Client: The target is a DNA-binding MarR family transcriptional regulator from Actinomycetota.

Target sequence: MPTPPASFGQTLANAEQILTVVLSRHLAERGTTPETWYALQVIATYGPGLARQELRERLEGSRTLDPESVRELLARLEADDLIRGDAEVDLTAEGQALHRGLREHIAVPTARLLGRFPADDIETTIRTLQAITERATEELAADEQPAN

Starting minibinder sequence: SLEILREYIERMIRRLRNQFGKLMSRNLSPEEREEAKENYKFQMRFLKRQLRSAEEEEAEEKAAKQ

Co-folded model of the target and the binder:
């Protein structure tokens, strides 16, 4: 009998933590942190005109940041002229340039790491995680508003 | 910079401790509780090793400037 594998939850949590440290090392080379990168990435992905409330919810959910930490992060990004807006948040020209530079900087080591694996395996992993996330989101919504 | 990295890892450690404390305050089965403890031990050991590595890299950088 083979040794039982780590649970799905253990495997996911360990991968996320280790990959976050790897990411933080690359981002530190550019004087930034994963928290800053994630915020710029969310705005770039879901903008233009991303609602500030939605931005906060995505950052709180994705990184388990408390609301105060998210507010402090966004205030810092505004002070650095990287984001603008009130009810809706967008990247400034400086924010767009930083996001692009960071994306390009991390793309090389990311491609090198993932390139050690069959492309089909990586694509399947991404698709499965997305599907699991969608299903879990639906279950959370059902718990809040049970069907009649 | 290596200071930014070290500080970020220190924040990760603090968050992990806080998350673990909140989890252990919940009504967990014995199996869930033991799994949570093992996950915490593994993750904390990893982060502390990364913190030490970052601290050593900072020290090497500082020494190289002399």
């Amino acid at each position: 009998m083979p040794t039982p594998p780590a649970s799905f939850g253990q495997t996911l949590a360990n991968a996320e933590q280790i990959l976050t440290v790897v990411l933080s090392r690359h981002l530190a080379e550019r004087g930034t942190t994963p928290e800053t990168w994630y915020a710029l990435q969310v705005i770039a992905t879901y903008g233009p005109g991303l609602a500030r409330q939605e931005l906060r919810e995505r950052l709180e959910g994705s990184r388990t940041l408390d609301p105060e930490s998210v507010r402090e992060l966004l205030a810092r990004l505004e002070a650095d002229d990287l984001i603008r807006g009130d009810a809706e948040v967008d990247l400034t020209a400086e924010g767009q340039a930083l996001h692009r530079g960071l994306r390009e900087h991390i793309a090389v080591p990311t491609a090198r790491l993932l390139g050690r694996f069959p492309a089909d395996d990586i694509e399947t992993t991404i698709r499965t995680l997305q599907a699991i996330t969608e299903r879990a989101t639906e279950e959370l919504a059902a718990d809040e508003q049970p069907a009649n | 910079s290596l200071e930014i990295l070290r500080e970020y890892i220190e924040r990760m450690i603090r968050r992990l401790r806080n998350q673990f404390g909140k989890l252990m305050s919940r009504n967990l089965s014995p199996e869930e509780r033991e799994e949570a403890k093992e996950n915490y031990k593994f993750q904390m050991r990893f982060l502390k090793r990364q913190l030490r590595s970052a601290e050593e890299e900072e020290a090497e950088e500082k020494a190289a400037k002399q």

Consultant: All structures and binding effects here are computed predictions, not measurements.

Client: The first variant changes binder Gln43, which rests against target Gln17, to Arg. Is that an upgrade for binding?

Consultant: No, it's predicted to be a sideways move. Arg keeps that contact and adds hydrogen bonds to Gln17, apparently for no net benefit. The starting design remains the running best.

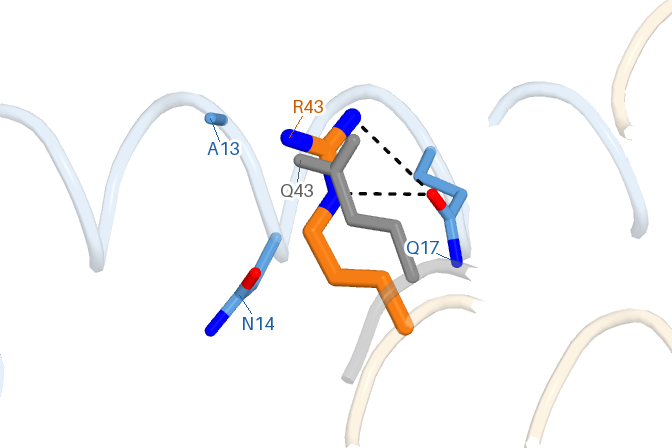
Gln43 to Arg, with the old side chain gray, the new one orange, and target Ala13, Asn14 and Gln17 blue. The close-ups each come from a single predicted structure, whose polar contacts are dashed; a bond that most other predictions lack is treated as absent in the text.

Client: Binder Ile4 touches target Gly31, and binder Arg11 forms a salt bridge with target Glu35. With Ile4 to Tyr and Arg11 to Asn, is binding predicted to drop?

Consultant: Yes, sharply, and no reliable bound arrangement emerges. Asn cannot supply the charge for that bridge, a plausible cause, but Tyr may contribute too.

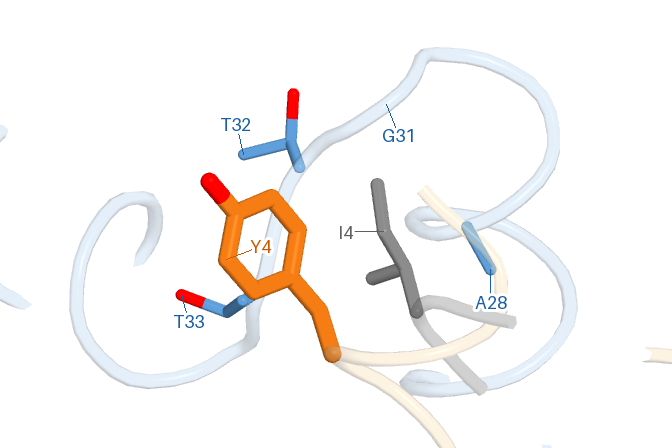
Ile4 to Tyr, with target Ala28, Gly31, Thr32 and Thr33.

Client: Binder Phe42 lies against target Asn14, and binder Gln43 against target Gln17. Does a variant with Phe42 to Gln and Gln43 to Asn hold on more tightly?

Consultant: Seemingly not; its predicted grip loosens. The binder's placement is too uncertain for contacts to explain why.

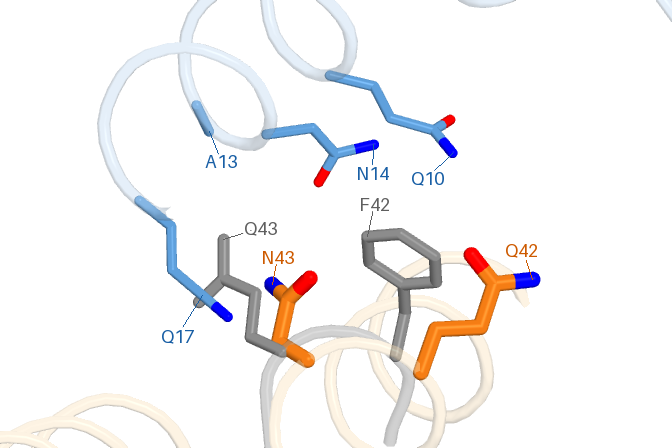
Phe42 to Gln and Gln43 to Asn, with target Gln10, Ala13, Asn14 and Gln17.

Client: On the binder's first helix, Leu5 meets target Ser24 and Arg25, while Gln19 grazes target Thr64. If we make Leu5 to Tyr and Gln19 to Arg, do we lose affinity?

Consultant: No, we're predicted to gain it, and both enter the running best. Tyr5 keeps Leu's partners and reaches target Val21, as binder Ile9 now does. Arg19 hydrogen-bonds to the backbone of target Arg63, though their like charges sit close. Binder Tyr8 and Met12 lose target Thr20, and Met12 also loses Val21. Broader coverage by the ring may help, but neither substitution is tested alone.

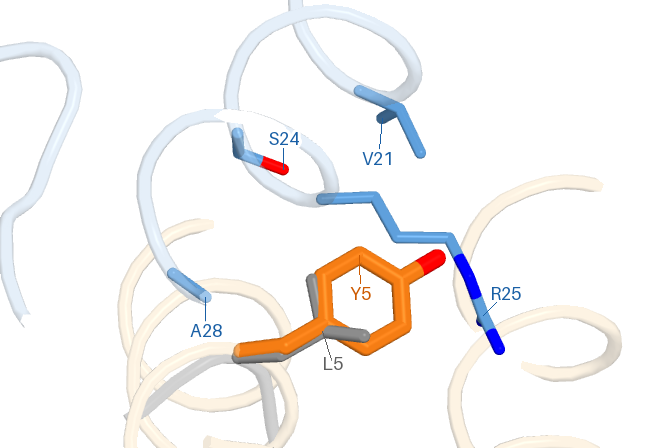
Leu5 to Tyr, with target Val21, Ser24, Arg25 and Ala28.

Client: On the binder's second helix, Phe42 touches target Asn14. Relative to the running best, would Phe42 to Asn be expected to raise or lower binding?

Consultant: Raise it, most likely, so it is carried forward. Asn42 has no lasting target contact, but binder Tyr8 regains target Thr20, and binder Met12 regains target Thr20 and Val21. Removing the bulky ring may let the first helix settle better.

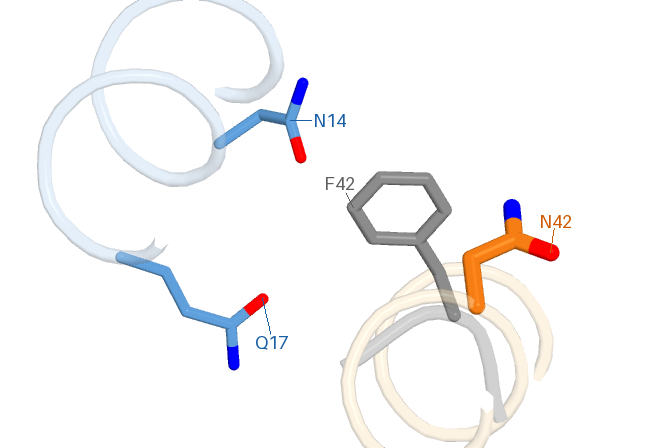
Phe42 to Asn, with target Asn14 and Gln17.

Client: Binder Ile4 now touches target Ala28 and Gly31, and binder Tyr5 covers target Val21, Ser24 and Arg25. Do Ile4 to Arg and Tyr5 to Glu reduce affinity?

Consultant: Yes, predicted affinity falls steeply, and the complex cannot be modelled with confidence. Charged side chains probably substitute poorly for this packing, though their separate effects are unknown.

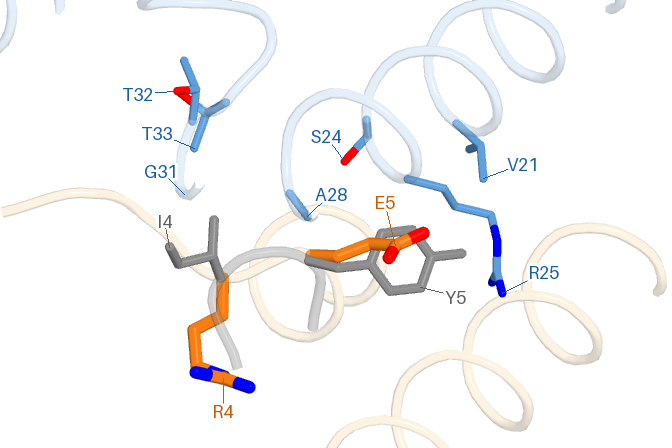
Ile4 to Arg and Tyr5 to Glu, with target residues including Val21, Ser24, Arg25, Ala28 and Gly31.

Client: Binder Arg11 pairs with target Glu35, and binder Met12 sits on target Thr20 and Val21. Is Arg11 to Met with Met12 to Gln an upgrade over the running best?

Consultant: No, it's a large predicted downgrade. Met11 only brushes target Glu35, and Gln12 only brushes target Glu35 and Thr64. Giving up both a charge pair and nonpolar packing is the likely cost.

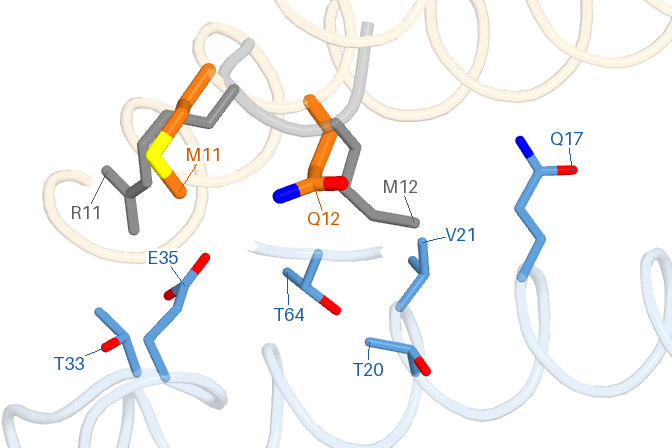
Arg11 to Met and Met12 to Gln, with target residues including Thr20, Val21, Glu35 and Thr64.

Client: Binder Arg45 has no consistent partner on the target. Assume Arg45 to Ala is introduced. Is binding predicted to drop?

Consultant: No, it's predicted to stay level. Ala finds no partner either, suggesting this position matters little to the interface. The running best keeps Arg.

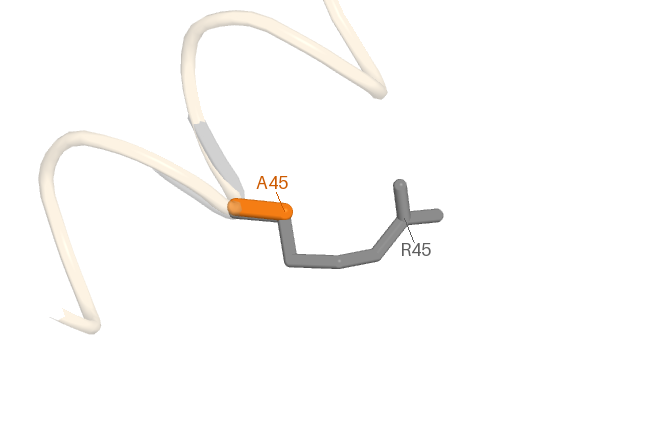
Arg45 to Ala, with no target residue near enough to draw.

Client: Binder Tyr5 covers target Val21, Ser24 and Arg25, and binder Leu16 skims target Gln17. Does a variant with Tyr5 to Phe and Leu16 to His hold on more tightly?

Consultant: Seemingly not; its modelled grip loosens. Phe keeps Tyr's partners, His hydrogen-bonds to target Gln17, and binder Gln50 gains target Val21. However, binder Met12 leaves target Thr20 and Val21, and binder Leu47 leaves target Gln17. That lost packing may outweigh the gains.

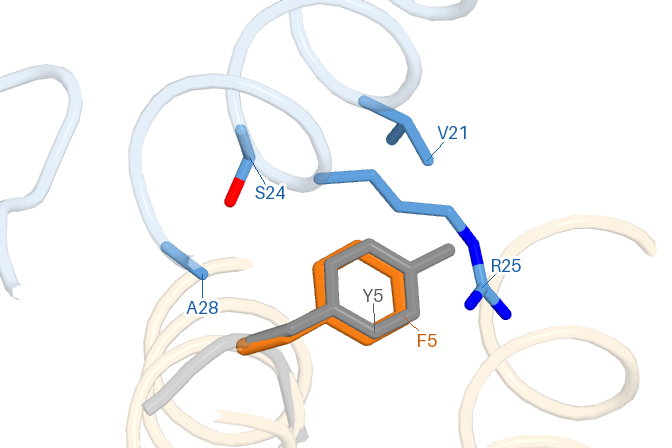
Tyr5 to Phe, with target Val21, Ser24, Arg25 and Ala28.

Client: Binder Ile9 leans on target Val21. If we make Ile9 to Val, do we lose affinity?

Consultant: Yes, computed affinity falls. Val, one carbon smaller, seems too short to hold that contact. Binder Met12 also loses target Thr20 and Val21, although binder Gln50 picks up the latter.

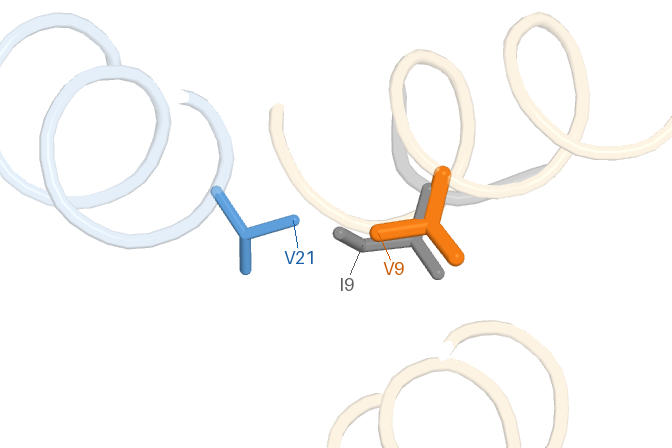
Ile9 to Val, with target Val21.

Client: Besides that Ile9 contact, binder Glu57 forms a salt bridge with target Arg25. Would Ile9 to Met with Glu57 to Gln be expected to raise or lower binding?

Consultant: Lower it greatly, most likely. Met9 still reaches target Val21, while neutral Gln57 has no stable partner. The broken bridge is the natural suspect, but Met's different shape could also matter.

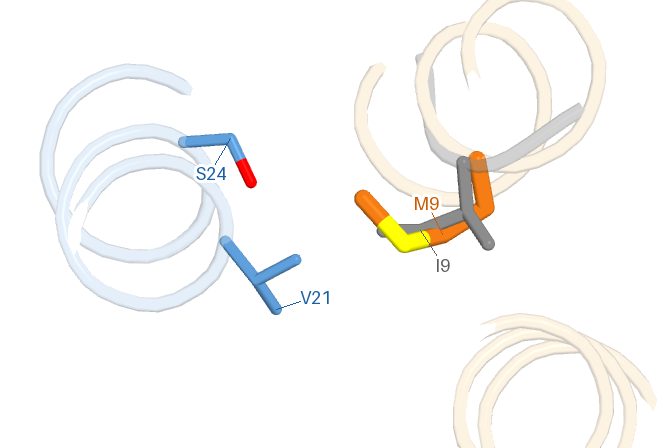
Ile9 to Met, with target Val21 and Ser24.

Client: Binder Gln43 rests on target Gln17. Does Gln43 to Met reduce affinity?

Consultant: Yes, it's predicted to reduce it. Met spreads across target Asn14, Gln17 and Ile18, but binder Tyr8 loses target Thr20, and binder Met12 loses target Thr20 and Val21. Extra local packing seems to come at the first helix's expense.

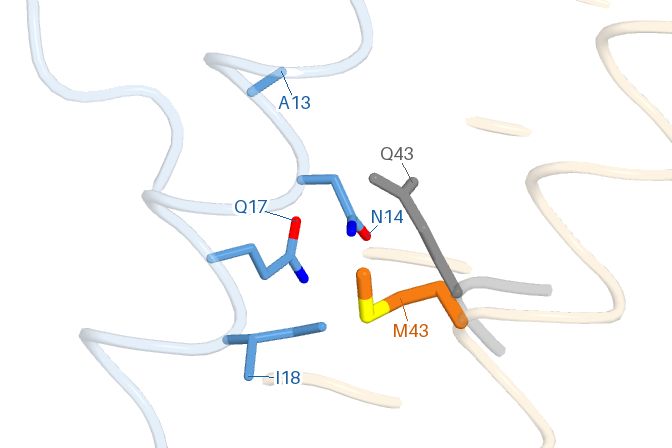
Gln43 to Met, with target Ala13, Asn14, Gln17 and Ile18.

Client: Binder Arg15 forms a salt bridge with target Glu35, and binder Gln43 touches target Gln17. Is Arg15 to Phe with Gln43 to Arg an upgrade?

Consultant: No, it's a major predicted downgrade. Phe15 lies against target Arg63 and Thr64 instead. Arg43 touches target Ala13 and Gln17, hydrogen-bonding to target Asn14 and the Ala13 backbone, while binder Met12 loses its packing. Since Arg43 alone makes little difference in the starting design, the missing bridge is the likelier cause.

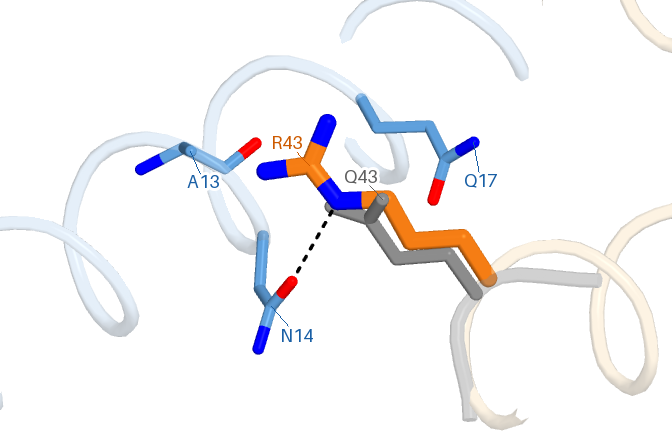
Gln43 to Arg, with target Ala13, Asn14 and Gln17.

Client: Binder Asn39 hydrogen-bonds to target Gln10, and binder Phe46 covers target Gln17, Ile18 and Val21. With Asn39 to Thr and Phe46 to Met, is binding predicted to drop?

Consultant: No, it's predicted to rise, and both join the running best. Each keeps its predecessor's contacts. The binder's own Glu35 now touches target Gln10 and hydrogen-bonds to target Ser7, and binder Gln43 bonds to the backbone of target Ala13. Together, the substitutions may seat the second helix better.

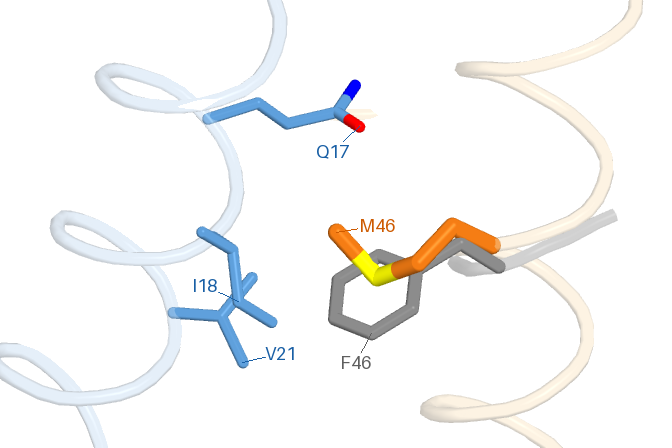
Phe46 to Met, with target Gln17, Ile18 and Val21.

Client: Binder Gln43 now hydrogen-bonds with target Ala13, Asn14 and Gln17. In this setting, does the Gln43 to Arg variant hold on more tightly?

Consultant: Seemingly not; its predicted grip loosens greatly. Arg holds target Gln17 and adds a salt bridge with target Glu16, but forfeits the Ala13 and Asn14 bonds. A substitution tolerated at the start probably hurts here because Gln has more to lose.

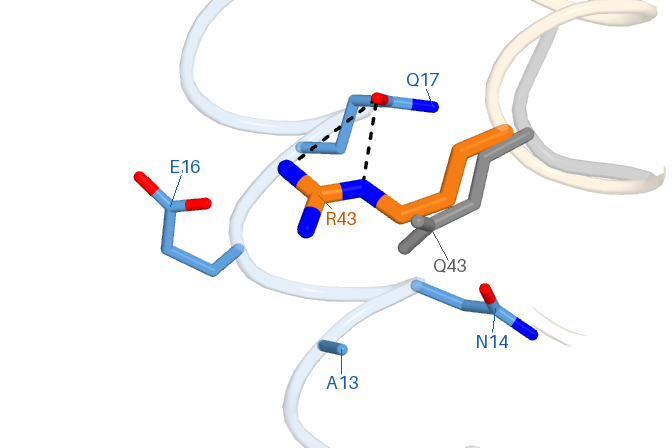
Gln43 to Arg, with target Ala13, Asn14, Glu16 and Gln17.

Client: Binder Arg14 has no regular target contact, and binder Leu47 touches target Gln17. If we make Arg14 to Tyr and Leu47 to Phe, do we lose affinity?

Consultant: Yes, predicted affinity falls a long way. Tyr14 stays unengaged. Phe47 adds target Val21, but binder Met12 loses it, and binder Tyr8 and Met12 both lose target Thr20. The ring may crowd the first helix, though its effect isn't isolated.

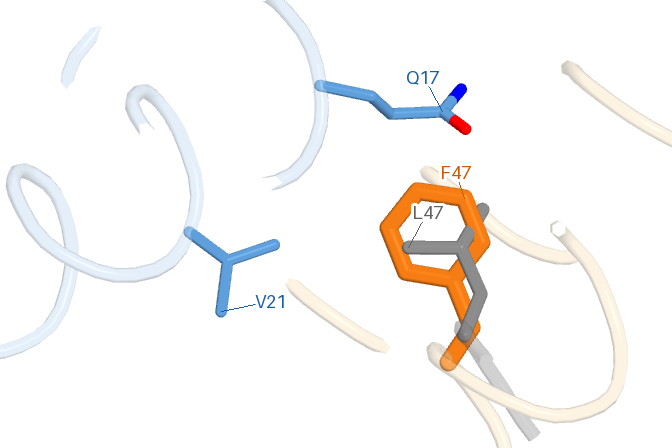
Leu47 to Phe, with target Gln17 and Val21.

Client: Binder Tyr8 spans target Thr20, Ser24, Pro34 and Glu35, and binder Thr39 hydrogen-bonds to target Gln10. Would Tyr8 to Ile with Thr39 to Gln be expected to raise or lower binding?

Consultant: Neither; predicted binding is about unchanged, and the running best stands. Ile8 contacts target Ser24, Thr33 and Pro34. Gln39 touches target Gln10 and hydrogen-bonds to target Asn14, while binder Glu35 loses target Ser7 and Gln10. Gains and losses may cancel.

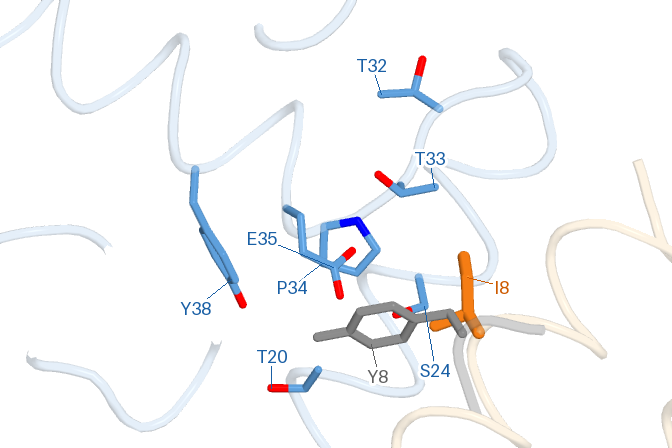
Tyr8 to Ile, with target residues including Thr20, Ser24, Thr33, Pro34 and Glu35.

Client: Binder Asn18 makes no sustained contact with the target. Does Asn18 to Arg reduce affinity?

Consultant: No, it leaves computed affinity about as is, and isn't kept. Arg forms a salt bridge with target Asp66, but at the interface's edge, competing water may leave such a pair worth little.

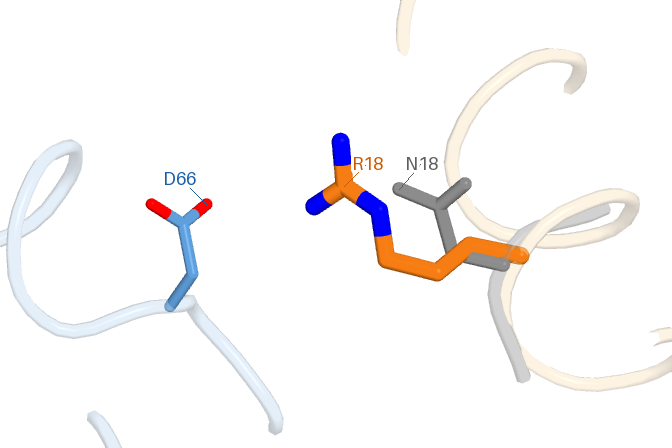
Asn18 to Arg, with target Asp66.

Client: Binder Tyr8 still spans target Thr20, Ser24, Pro34 and Glu35. Is Tyr8 to Met an upgrade over the running best?

Consultant: No, it's a severe predicted downgrade. Met touches only target Thr33 and Pro34. Unlike Tyr and Ile, it misses target Ser24, so reaching both Ser24 and Pro34 may matter, although Ile appears only alongside another substitution.

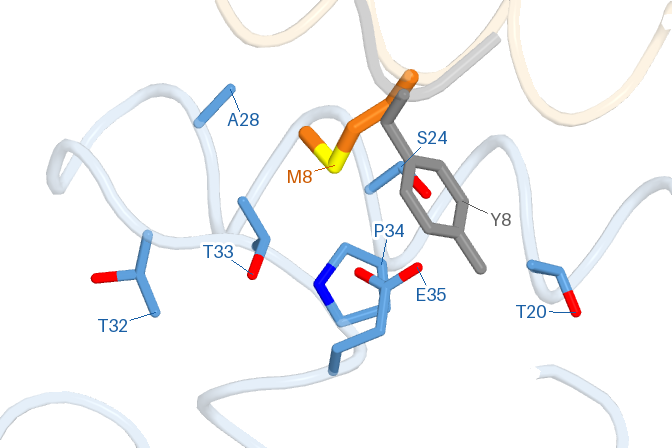
Tyr8 to Met, with target residues including Thr20, Ser24, Thr33, Pro34 and Glu35.

Client: Which design is best overall?

Consultant: The one combining Leu5 to Tyr, Gln19 to Arg, Asn39 to Thr, Phe42 to Asn and Phe46 to Met. It is predicted to bind far better than the start, with a confidently modelled interface.

Final sequence: SLEIYREYIERMIRRLRNRFGKLMSRNLSPEEREEAKETYKNQMRMLKRQLRSAEEEEAEEKAAKQ

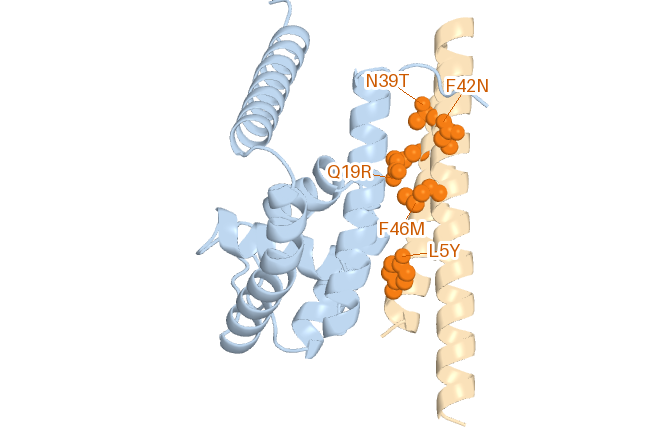
The final complex, with the target pale blue, the binder pale orange and the substituted side chains as orange spheres.

Client: What does this target want from a binder?

Consultant: On the binder's first helix, the predictions favor nonpolar or aromatic packing: Ile4 on target Ala28 and Gly31; Tyr5, Ile9 and Met12 around target Val21; and Tyr8 between target Ser24 and Pro34. They also favor complementary charges, with binder Arg11 and Arg15 facing target Glu35, and binder Glu57 facing target Arg25.

On the second helix, they favor hydrogen bonds from binder Glu35, Thr39 and especially Gln43 to the target's Ser7 to Gln17 stretch. They prefer Asn to Phe at binder position 42, with aliphatic Met46 and Leu47 against target Gln17.

They argue against neutralizing those salt bridges, charging binder positions 4 and 5 together, shortening Ile9, or adding contacts at the expense of Gln43's hydrogen bonds or, usually, Met12's packing. Much of this rests on paired substitutions, so individual roles remain inferences.